Client: My target is a carrier domain-containing protein from the Bacillus cereus group: MKQNILAVMERLLTKQDFQNLCENYDALKEVKVFKLGIDSIRVMKLVLEVTKEFNITIDFTTLDLKNFETIQKIEAYIEGSNNK

The starting binder is an antibody Fv: VH: EVQLVQSGAEVKKPGESLKISCKGSGYELFISAIGWVRQMPGKGLEWMGLIIPNFLITEYSPSFQGQVTISADKSITTAYLQWSSLKASDTAMYYCARVNPDFFLTFDSWGQGTLVTVSS VL: DIVMTQTPLSSPVTLGQPASISCRSSQSLVLGGGIVLLSWLQQRPGQPPRLLIYEGSNRASGVPDRFSGSGAGTDFTLKISRVEAEDVGVYYCMQYLALPFTFGGGTKVEIK

Predicted structure:
Amino acid sequence: MKQNILAVMERLLTKQDFQNLCENYDALKEVKVFKLGIDSIRVMKLVLEVTKEFNITIDFTTLDLKNFETIQKIEAYIEGSNNK
Amino acid sequence: EVQLVQSGAEVKKPGESLKISCKGSGYELFISAIGWVRQMPGKGLEWMGLIIPNFLITEYSPSFQGQVTISADKSITTAYLQWSSLKASDTAMYYCARVNPDFFLTFDSWGQGTLVTVSS
Amino acid sequence: DIVMTQTPLSSPVTLGQPASISCRSSQSLVLGGGIVLLSWLQQRPGQPPRLLIYEGSNRASGVPDRFSGSGAGTDFTLKISRVEAEDVGVYYCMQYLALPFTFGGGTKVEIK
């Protein structure tokens, strides 16, 4: 879980923001991704990268962006997707 | 076959309002954004802001915050750029462009442009 | 705001000869995974901009292979290996690492 999340976040964050995430993961997984360095456009890329990394199927017509608001919520969303 | 079709050219006077449109087709409905770019006569490109229509999330360049309104009607896949009171300095070509987060995160398709002329 | 500086302002080129356009950013455009958030646009006379290069070096669909992008960090280059008449126009670099998105000032390519 954590290593695959870090692989996704490395592709979306600057080197400095990614290093900070690696050093403080347990605290920062509860922080809104906007505070981690992911703006409104990059949230859309985040959704796509998570689906690819974890091989999950998303119905984009019903997607709730609150599920991607924090790393902790993304982890819960992935675990709730029991056939991935 | 992404297409962005903009509304026609406008000739206006200072102080008048204006709303121009950008109708999209042939792209992923949900996670695309539409950006607006100004090109003043003989000048380069300036990013004005964008909207993600399915969530009505807007972002403005600081230079344009409070100067224009960006909006959308997701039911007809149309984004809008609007002025409440035009100035002569608003005379420019205005382009809309699509951001596709799947491959690019950049402007991969552009509208034909809407020429706005504001003169006394 | 990330400042994009483009040189030269004008590039007159003999048909069939190469052209090289430089773009410099005020900060790195590279993400931790090595992804470069820089694109190149072409604007032919009287036409809207057209995407040529995304992610620093990837050609967009339908772009001829005579166009190539390179660079890392803050220094980027667009090359046209053999300039054709249809390549006349203004070329822009654009960063999309951070809002607001910003463009270089443009480089006019013309046939001498």

What does the site look like?

Consultant: It is mostly helical. The target's I41, M44 and L48 form a hydrophobic patch extending toward F60, L63 and L65, bordered by D39, S40, R42, K45, E49 and K52. Another stretch runs from E10 to F18.

I mark binder residues HC or LC for heavy or light chain, numbered sequentially along each; unmarked residues are the target's. All structures and binding effects are computed, with a model's interface score standing in for measurement. Each mutant is made from and compared with the baseline, the best design so far.

Client: What happens with HC F30T, HC I52L, LC L31V and LC Y96S?

Consultant: The modelled interface deteriorates. LC L31 lies against L12, L13 and T14, whereas the shorter valine reaches only L13, and the backbone hydrogen bond to E10 shifts from LC G33 to LC G32. HC T30 and HC L52 keep their contacts with F60 and M44, and LC S96 gains a backbone bond to R42, but HC L105 loses K45. The altered light-chain loop may be responsible, though no mutation is isolated.

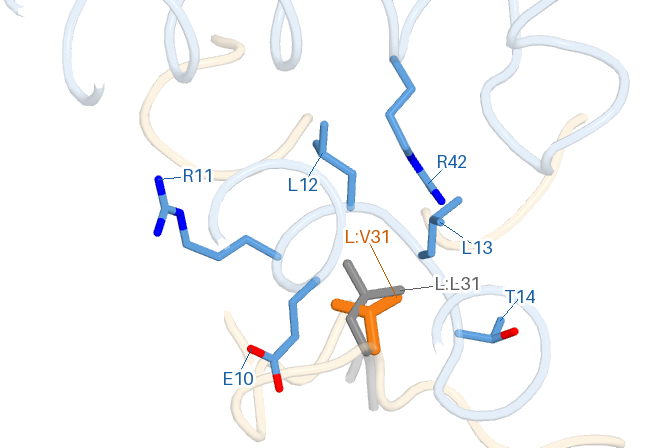
LC L31V beside E10 to T14 and R42, with the old side chain gray, the new one orange and target residues blue. In every panel, a dashed line is a polar contact in that particular model; a bond that most other predictions lack is treated as absent in the text.

Client: And HC F30V with HC D102E?

Consultant: The score is essentially unchanged. Valine still meets F60, suggesting that this contact needs no aromatic ring. Glutamate at HC 102, like aspartate, only grazes K45 and L48.

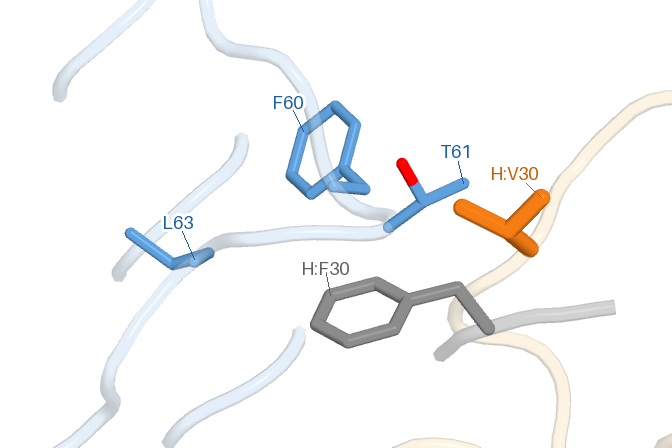
HC F30V near F60, T61 and L63.

Client: How about HC I52S, HC D102Y, LC L97Y and LC L99N?

Consultant: This mutant is about level with the baseline. HC Y102 lays its ring against L48 and K52, and LC Y97 keeps the backbone bond to R42. However, the polar HC S52 and LC N99 largely give up contact with M44 and D39, respectively. Gains and losses may cancel.

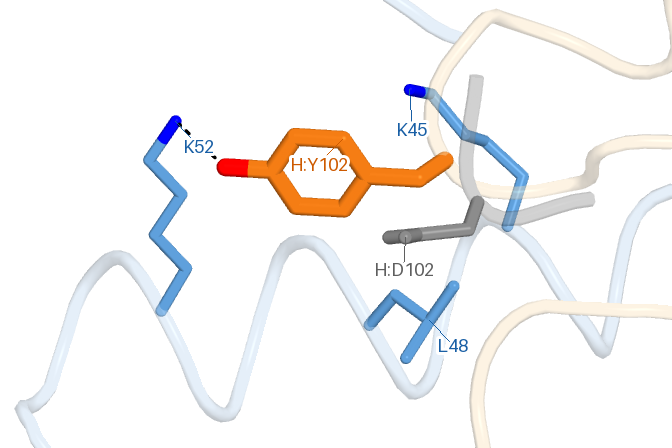
HC D102Y with K45, L48 and K52.

Client: What about HC I57E, LC L31I, LC I35H and LC L97I?

Consultant: They are predicted to destabilize the complex severely. In the baseline, HC I57 skims S40 and L65, LC L31 covers L12 to T14, LC I35 rests on R11, and the LC L97 backbone bonds to R42. The mutant cannot be placed reliably on the target, so there are no new contacts to explain the drop.

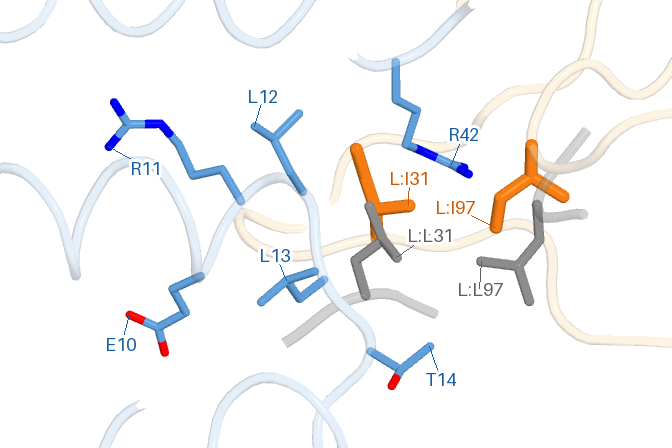
LC L31I and LC L97I near E10 to T14 and R42.

Client: And HC E59D, LC L31I, LC L97K and LC A98G?

Consultant: That mutant is far inferior by the score. HC E59 hydrogen-bonds to S40, and aspartate, a carbon shorter, loses that bond. LC I31 retains only L12, and the backbone bond between LC G33 and E10 disappears. LC 97 and LC 98 meet R42 much as before. Both isoleucine and valine branch close to the backbone, which may suit LC 31 poorly, but neither appears alone.

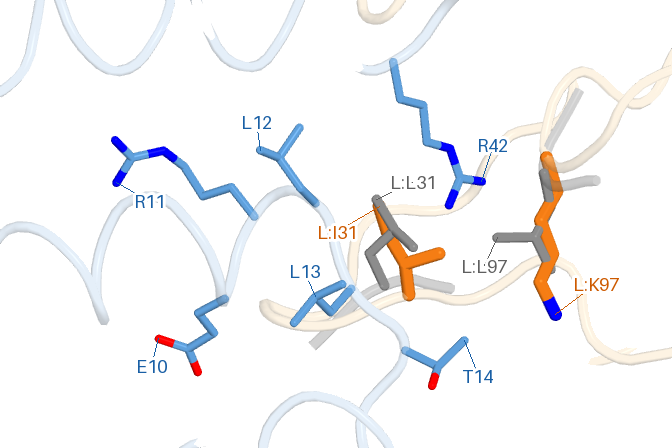
LC L31I and LC L97K near E10 to T14 and R42.

Client: What does HC L105F do by itself?

Consultant: It leaves the modelled interface about as good as before. The ring keeps leucine's contacts with I41 and K45 and adds M44, without an evident benefit. The starting design remains the baseline.

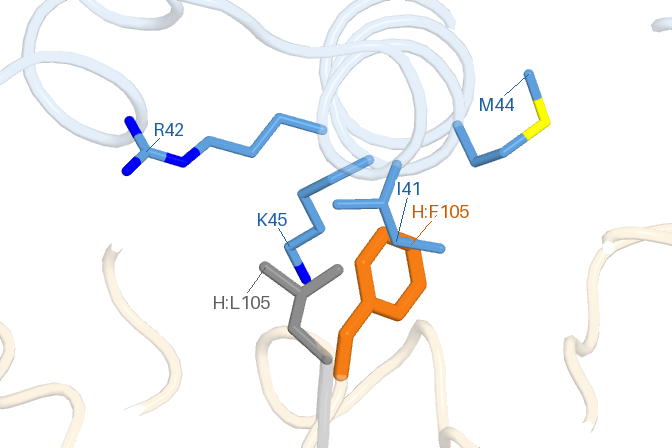
HC L105F among I41, R42, M44 and K45.

Client: What of HC E59H, HC P101E, LC A98W and LC L99H?

Consultant: Predicted stability hardly changes. HC H59 preserves the hydrogen bond to S40, while HC E101 stays with M44 and K45 but leaves L48. LC W98 spreads over F34, G37, I38 and D39, where alanine only brushes R42. LC H99 meets I41 and bonds to D39 through its backbone. A broader footprint does not necessarily score better.

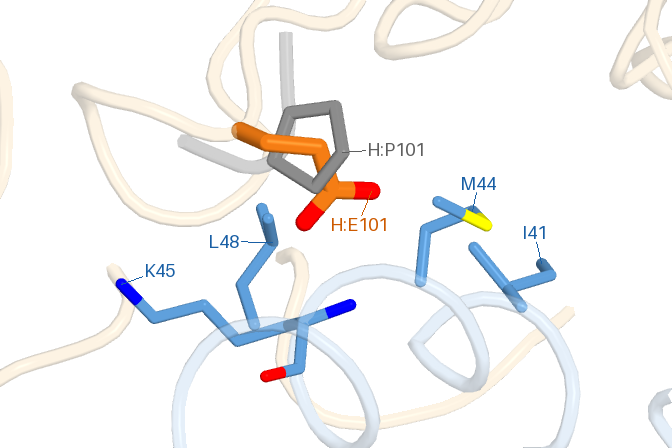
HC P101E with I41, M44, K45 and L48.

Client: And LC G32A alone?

Consultant: It is predicted to stabilize the complex, and joins the baseline. Alanine keeps glycine's backbone bond with L13 and adds contact with E10 and F18, although LC L31 loses T14. The methyl group probably fills a small space and may also restrain the loop. Here the credit belongs to a single mutation.

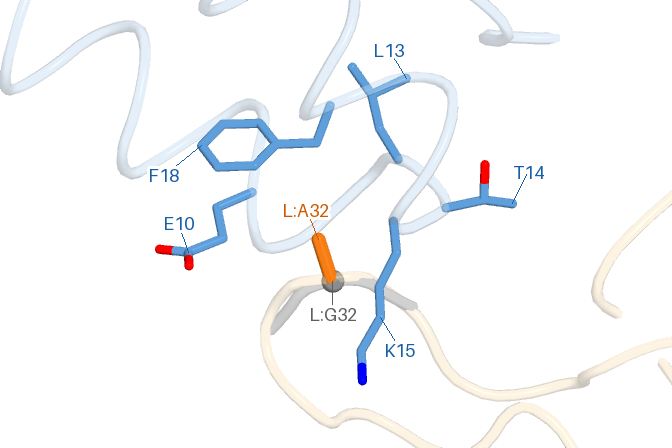
LC G32A beside E10, L13, K15 and F18.

Client: What follows from HC P101L with LC L97F?

Consultant: The modelled interface improves, and both carry forward. HC L101 sits against I41 and M44, giving up proline's contact with L48 and backbone bond to K45. Neighbouring HC D102 takes over both and forms a salt bridge with K52. LC F97 keeps the backbone bond to R42 and also reaches T14. Removing proline may let the heavy-chain loop settle differently, but either mutation could supply the gain.

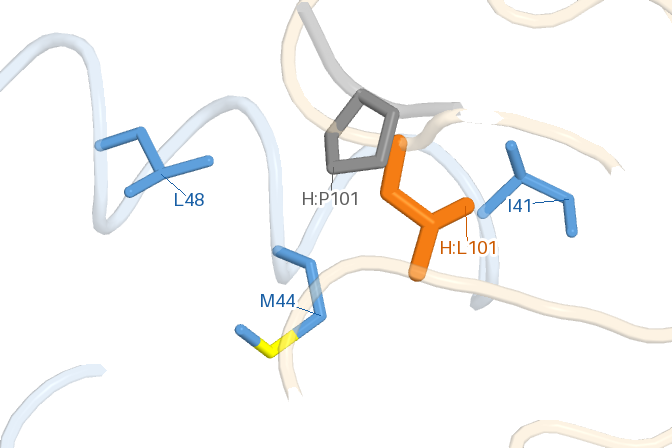
HC P101L with I41, M44 and L48.

Client: How do HC S32Y, HC F104N, HC T106A and LC V36T fare?

Consultant: They roughly tie with the baseline. None of the original residues touches the target consistently, and among the replacements only HC N104 even brushes K45, which probably explains the indifference.

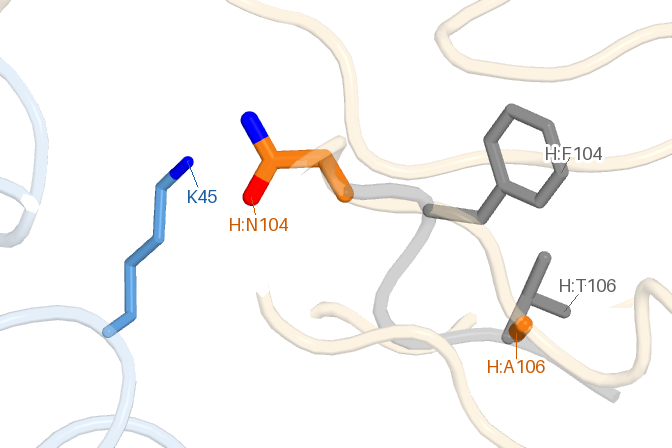
HC F104N and HC T106A with K45.

Client: And HC F55V with LC L99H?

Consultant: By the score, this pair is inferior. HC F55 spans the hydrophobic M44, L63 and L65, and the smaller valine misses L63. LC H99 keeps I41 but loses D39, while HC D102 slips off L48. Since LC L99H also occurs in an earlier neutral mutant, I suspect the missing ring, though the backgrounds differ.

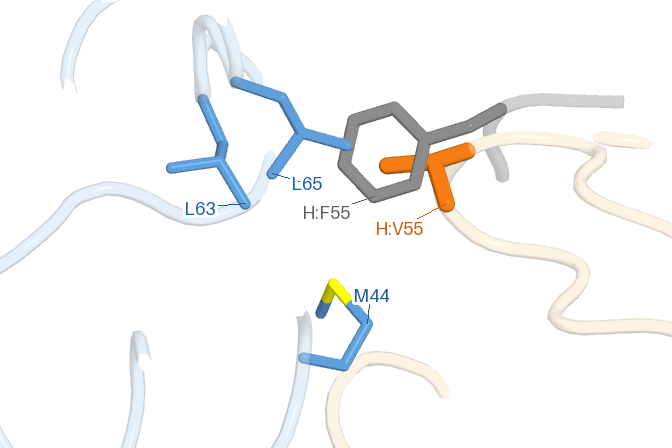
HC F55V beside M44, L63 and L65.

Client: What about HC F30T with LC F101Y?

Consultant: The modelled interface holds steady. Threonine lets go of F60 and T61, but HC I31 shifts from L48 to F60, and LC Y101 meets I41 more closely than phenylalanine does. These adjustments may compensate.

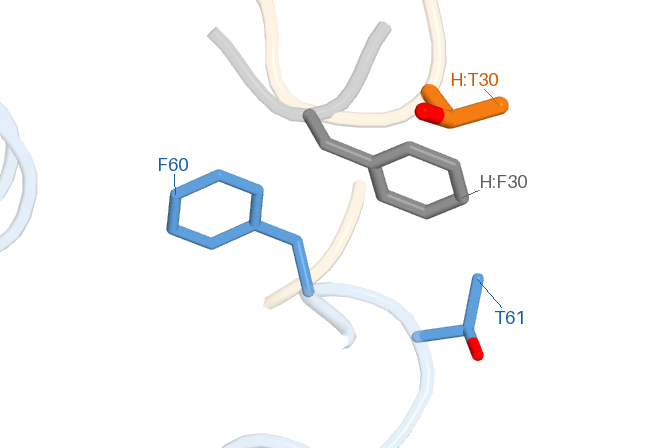
HC F30T near F60 and T61.

Client: And LC V36T on its own?

Consultant: It makes no appreciable difference to the score. Threonine is a polar residue shaped like valine, and neither has lasting contact with the target here.

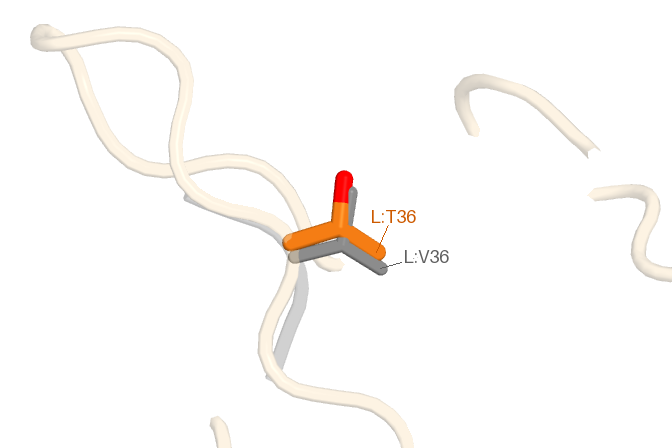
LC V36T, with no target residue close enough to draw.

Client: What happens with HC F30I, HC L101K, LC L37I and LC F97L?

Consultant: This combination is predicted to destabilize the complex. HC K101 leaves I41 and M44 for L48 and a backbone bond to K45. HC D102 loses those same contacts, along with its salt bridge to K52. A positive charge may be unwelcome so near K45 and K52. However, LC L97 also loses T14, HC I30 withdraws from F60 and T61, and LC I37 loses a faint contact with R42, so the cause is uncertain.

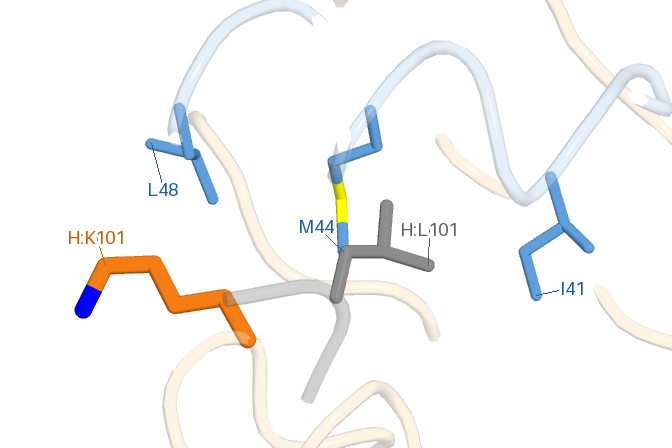
HC L101K with I41, M44 and L48.

Client: How about HC F30Y?

Consultant: The prediction is neutral. Tyrosine rests against F60 and T61 just as phenylalanine does, and its hydroxyl adds no hydrogen bond to the target.

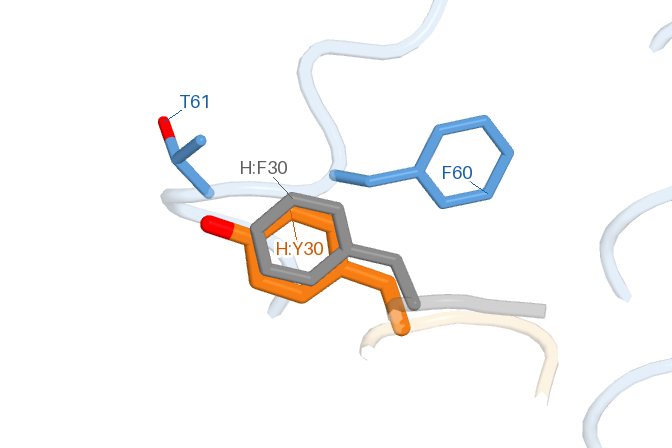
HC F30Y near F60 and T61.

Client: And HC F104N, HC L105F, LC G33S and LC Y96T?

Consultant: This mutant is superior by the score and becomes the baseline. HC F105 lies against I41, R42 and K45, where leucine only skims I41; the long arginine and lysine side chains offer a ring some nonpolar surface. LC S33 keeps the backbone bond with E10 and adds contact with E10 and R11. LC T96 turns a glancing contact with R42 into a backbone bond, while HC N104 just reaches R11 and K45.

Both heavy-chain mutations appear earlier in neutral mutants, so the gain may come from the light chain or depend on the combination.

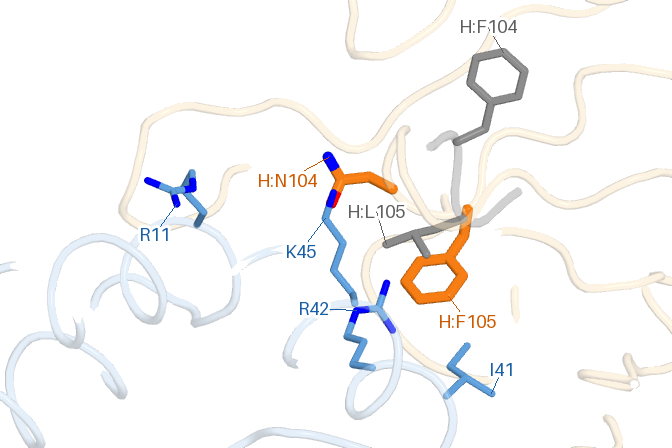
HC L105F and HC F104N with R11, I41, R42 and K45.

Client: What do HC L29N and HC F30V do?

Consultant: Predicted stability stays about the same. HC 29 has no consistent target contact with either side chain, and HC V30 still meets F60. HC N54 loses its hydrogen bond to the F60 backbone, perhaps offset by HC I31 gaining contact with F60.

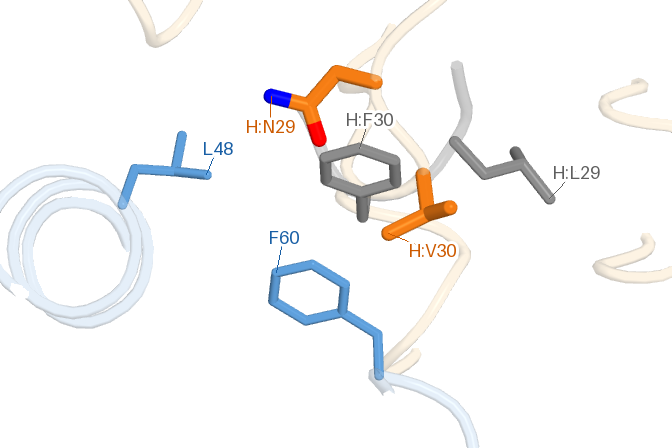
HC F30V and HC L29N with L48 and F60.

Client: And HC F30V with LC V30E?

Consultant: The score is again comparable to the baseline's. HC V30 maintains the F60 contact, and LC 30 stays clear of the target as valine or glutamate, so the new charge finds no partner there.

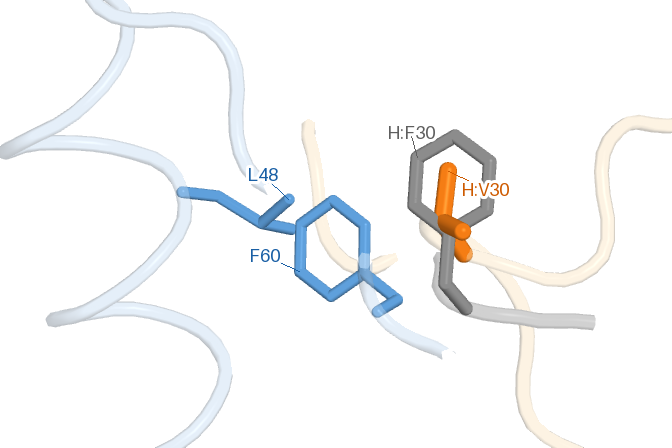
HC F30V near L48 and F60.

Client: Which design is best overall?

Consultant: The one carrying HC P101L, HC F104N, HC L105F, LC G32A, LC G33S, LC Y96T and LC L97F. It is far superior to the start by the score, and its interface is predicted with confidence.

Its sequence is: VH: EVQLVQSGAEVKKPGESLKISCKGSGYELFISAIGWVRQMPGKGLEWMGLIIPNFLITEYSPSFQGQVTISADKSITTAYLQWSSLKASDTAMYYCARVNLDFNFTFDSWGQGTLVTVSS VL: DIVMTQTPLSSPVTLGQPASISCRSSQSLVLASGIVLLSWLQQRPGQPPRLLIYEGSNRASGVPDRFSGSGAGTDFTLKISRVEAEDVGVYYCMQTFALPFTFGGGTKVEIK

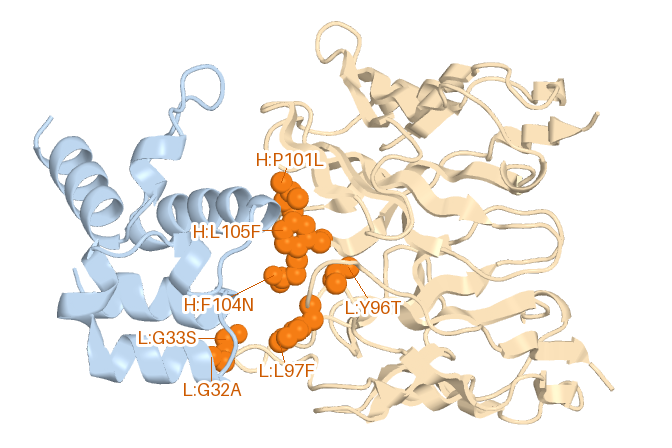
The whole final complex, with the target pale blue, the binder pale orange and side chains that differ from the start as orange spheres.

Client: So what does this target want from a binder?

Consultant: The predictions favor hydrophobic cover for I41 and M44, supplied by HC L50, HC I52, HC L101, HC F105, LC L99 and LC F101. HC I31 covers L48, and the large ring of HC F55 reaches L63 and L65. At the rim, they favor a hydrogen-bonding side chain at HC 59 long enough to reach S40, and an acid at HC 102 can pair with K52, despite the nearby E49.

Along E10 to F18, they favor small side chains that add contact while preserving backbone bonds. Alanine at LC 32 has the clearest support. LC S33, LC F97 against T14, and LC T96 with its backbone bond to R42 are supported only in combinations.

HC 30 tolerates varied side chains, and mutations away from the interface offer little. The predictions argue against valine or isoleucine at LC 31, shortening HC 55 or HC 59, and lysine at HC 101, though each of those warnings comes from mutants carrying other mutations too.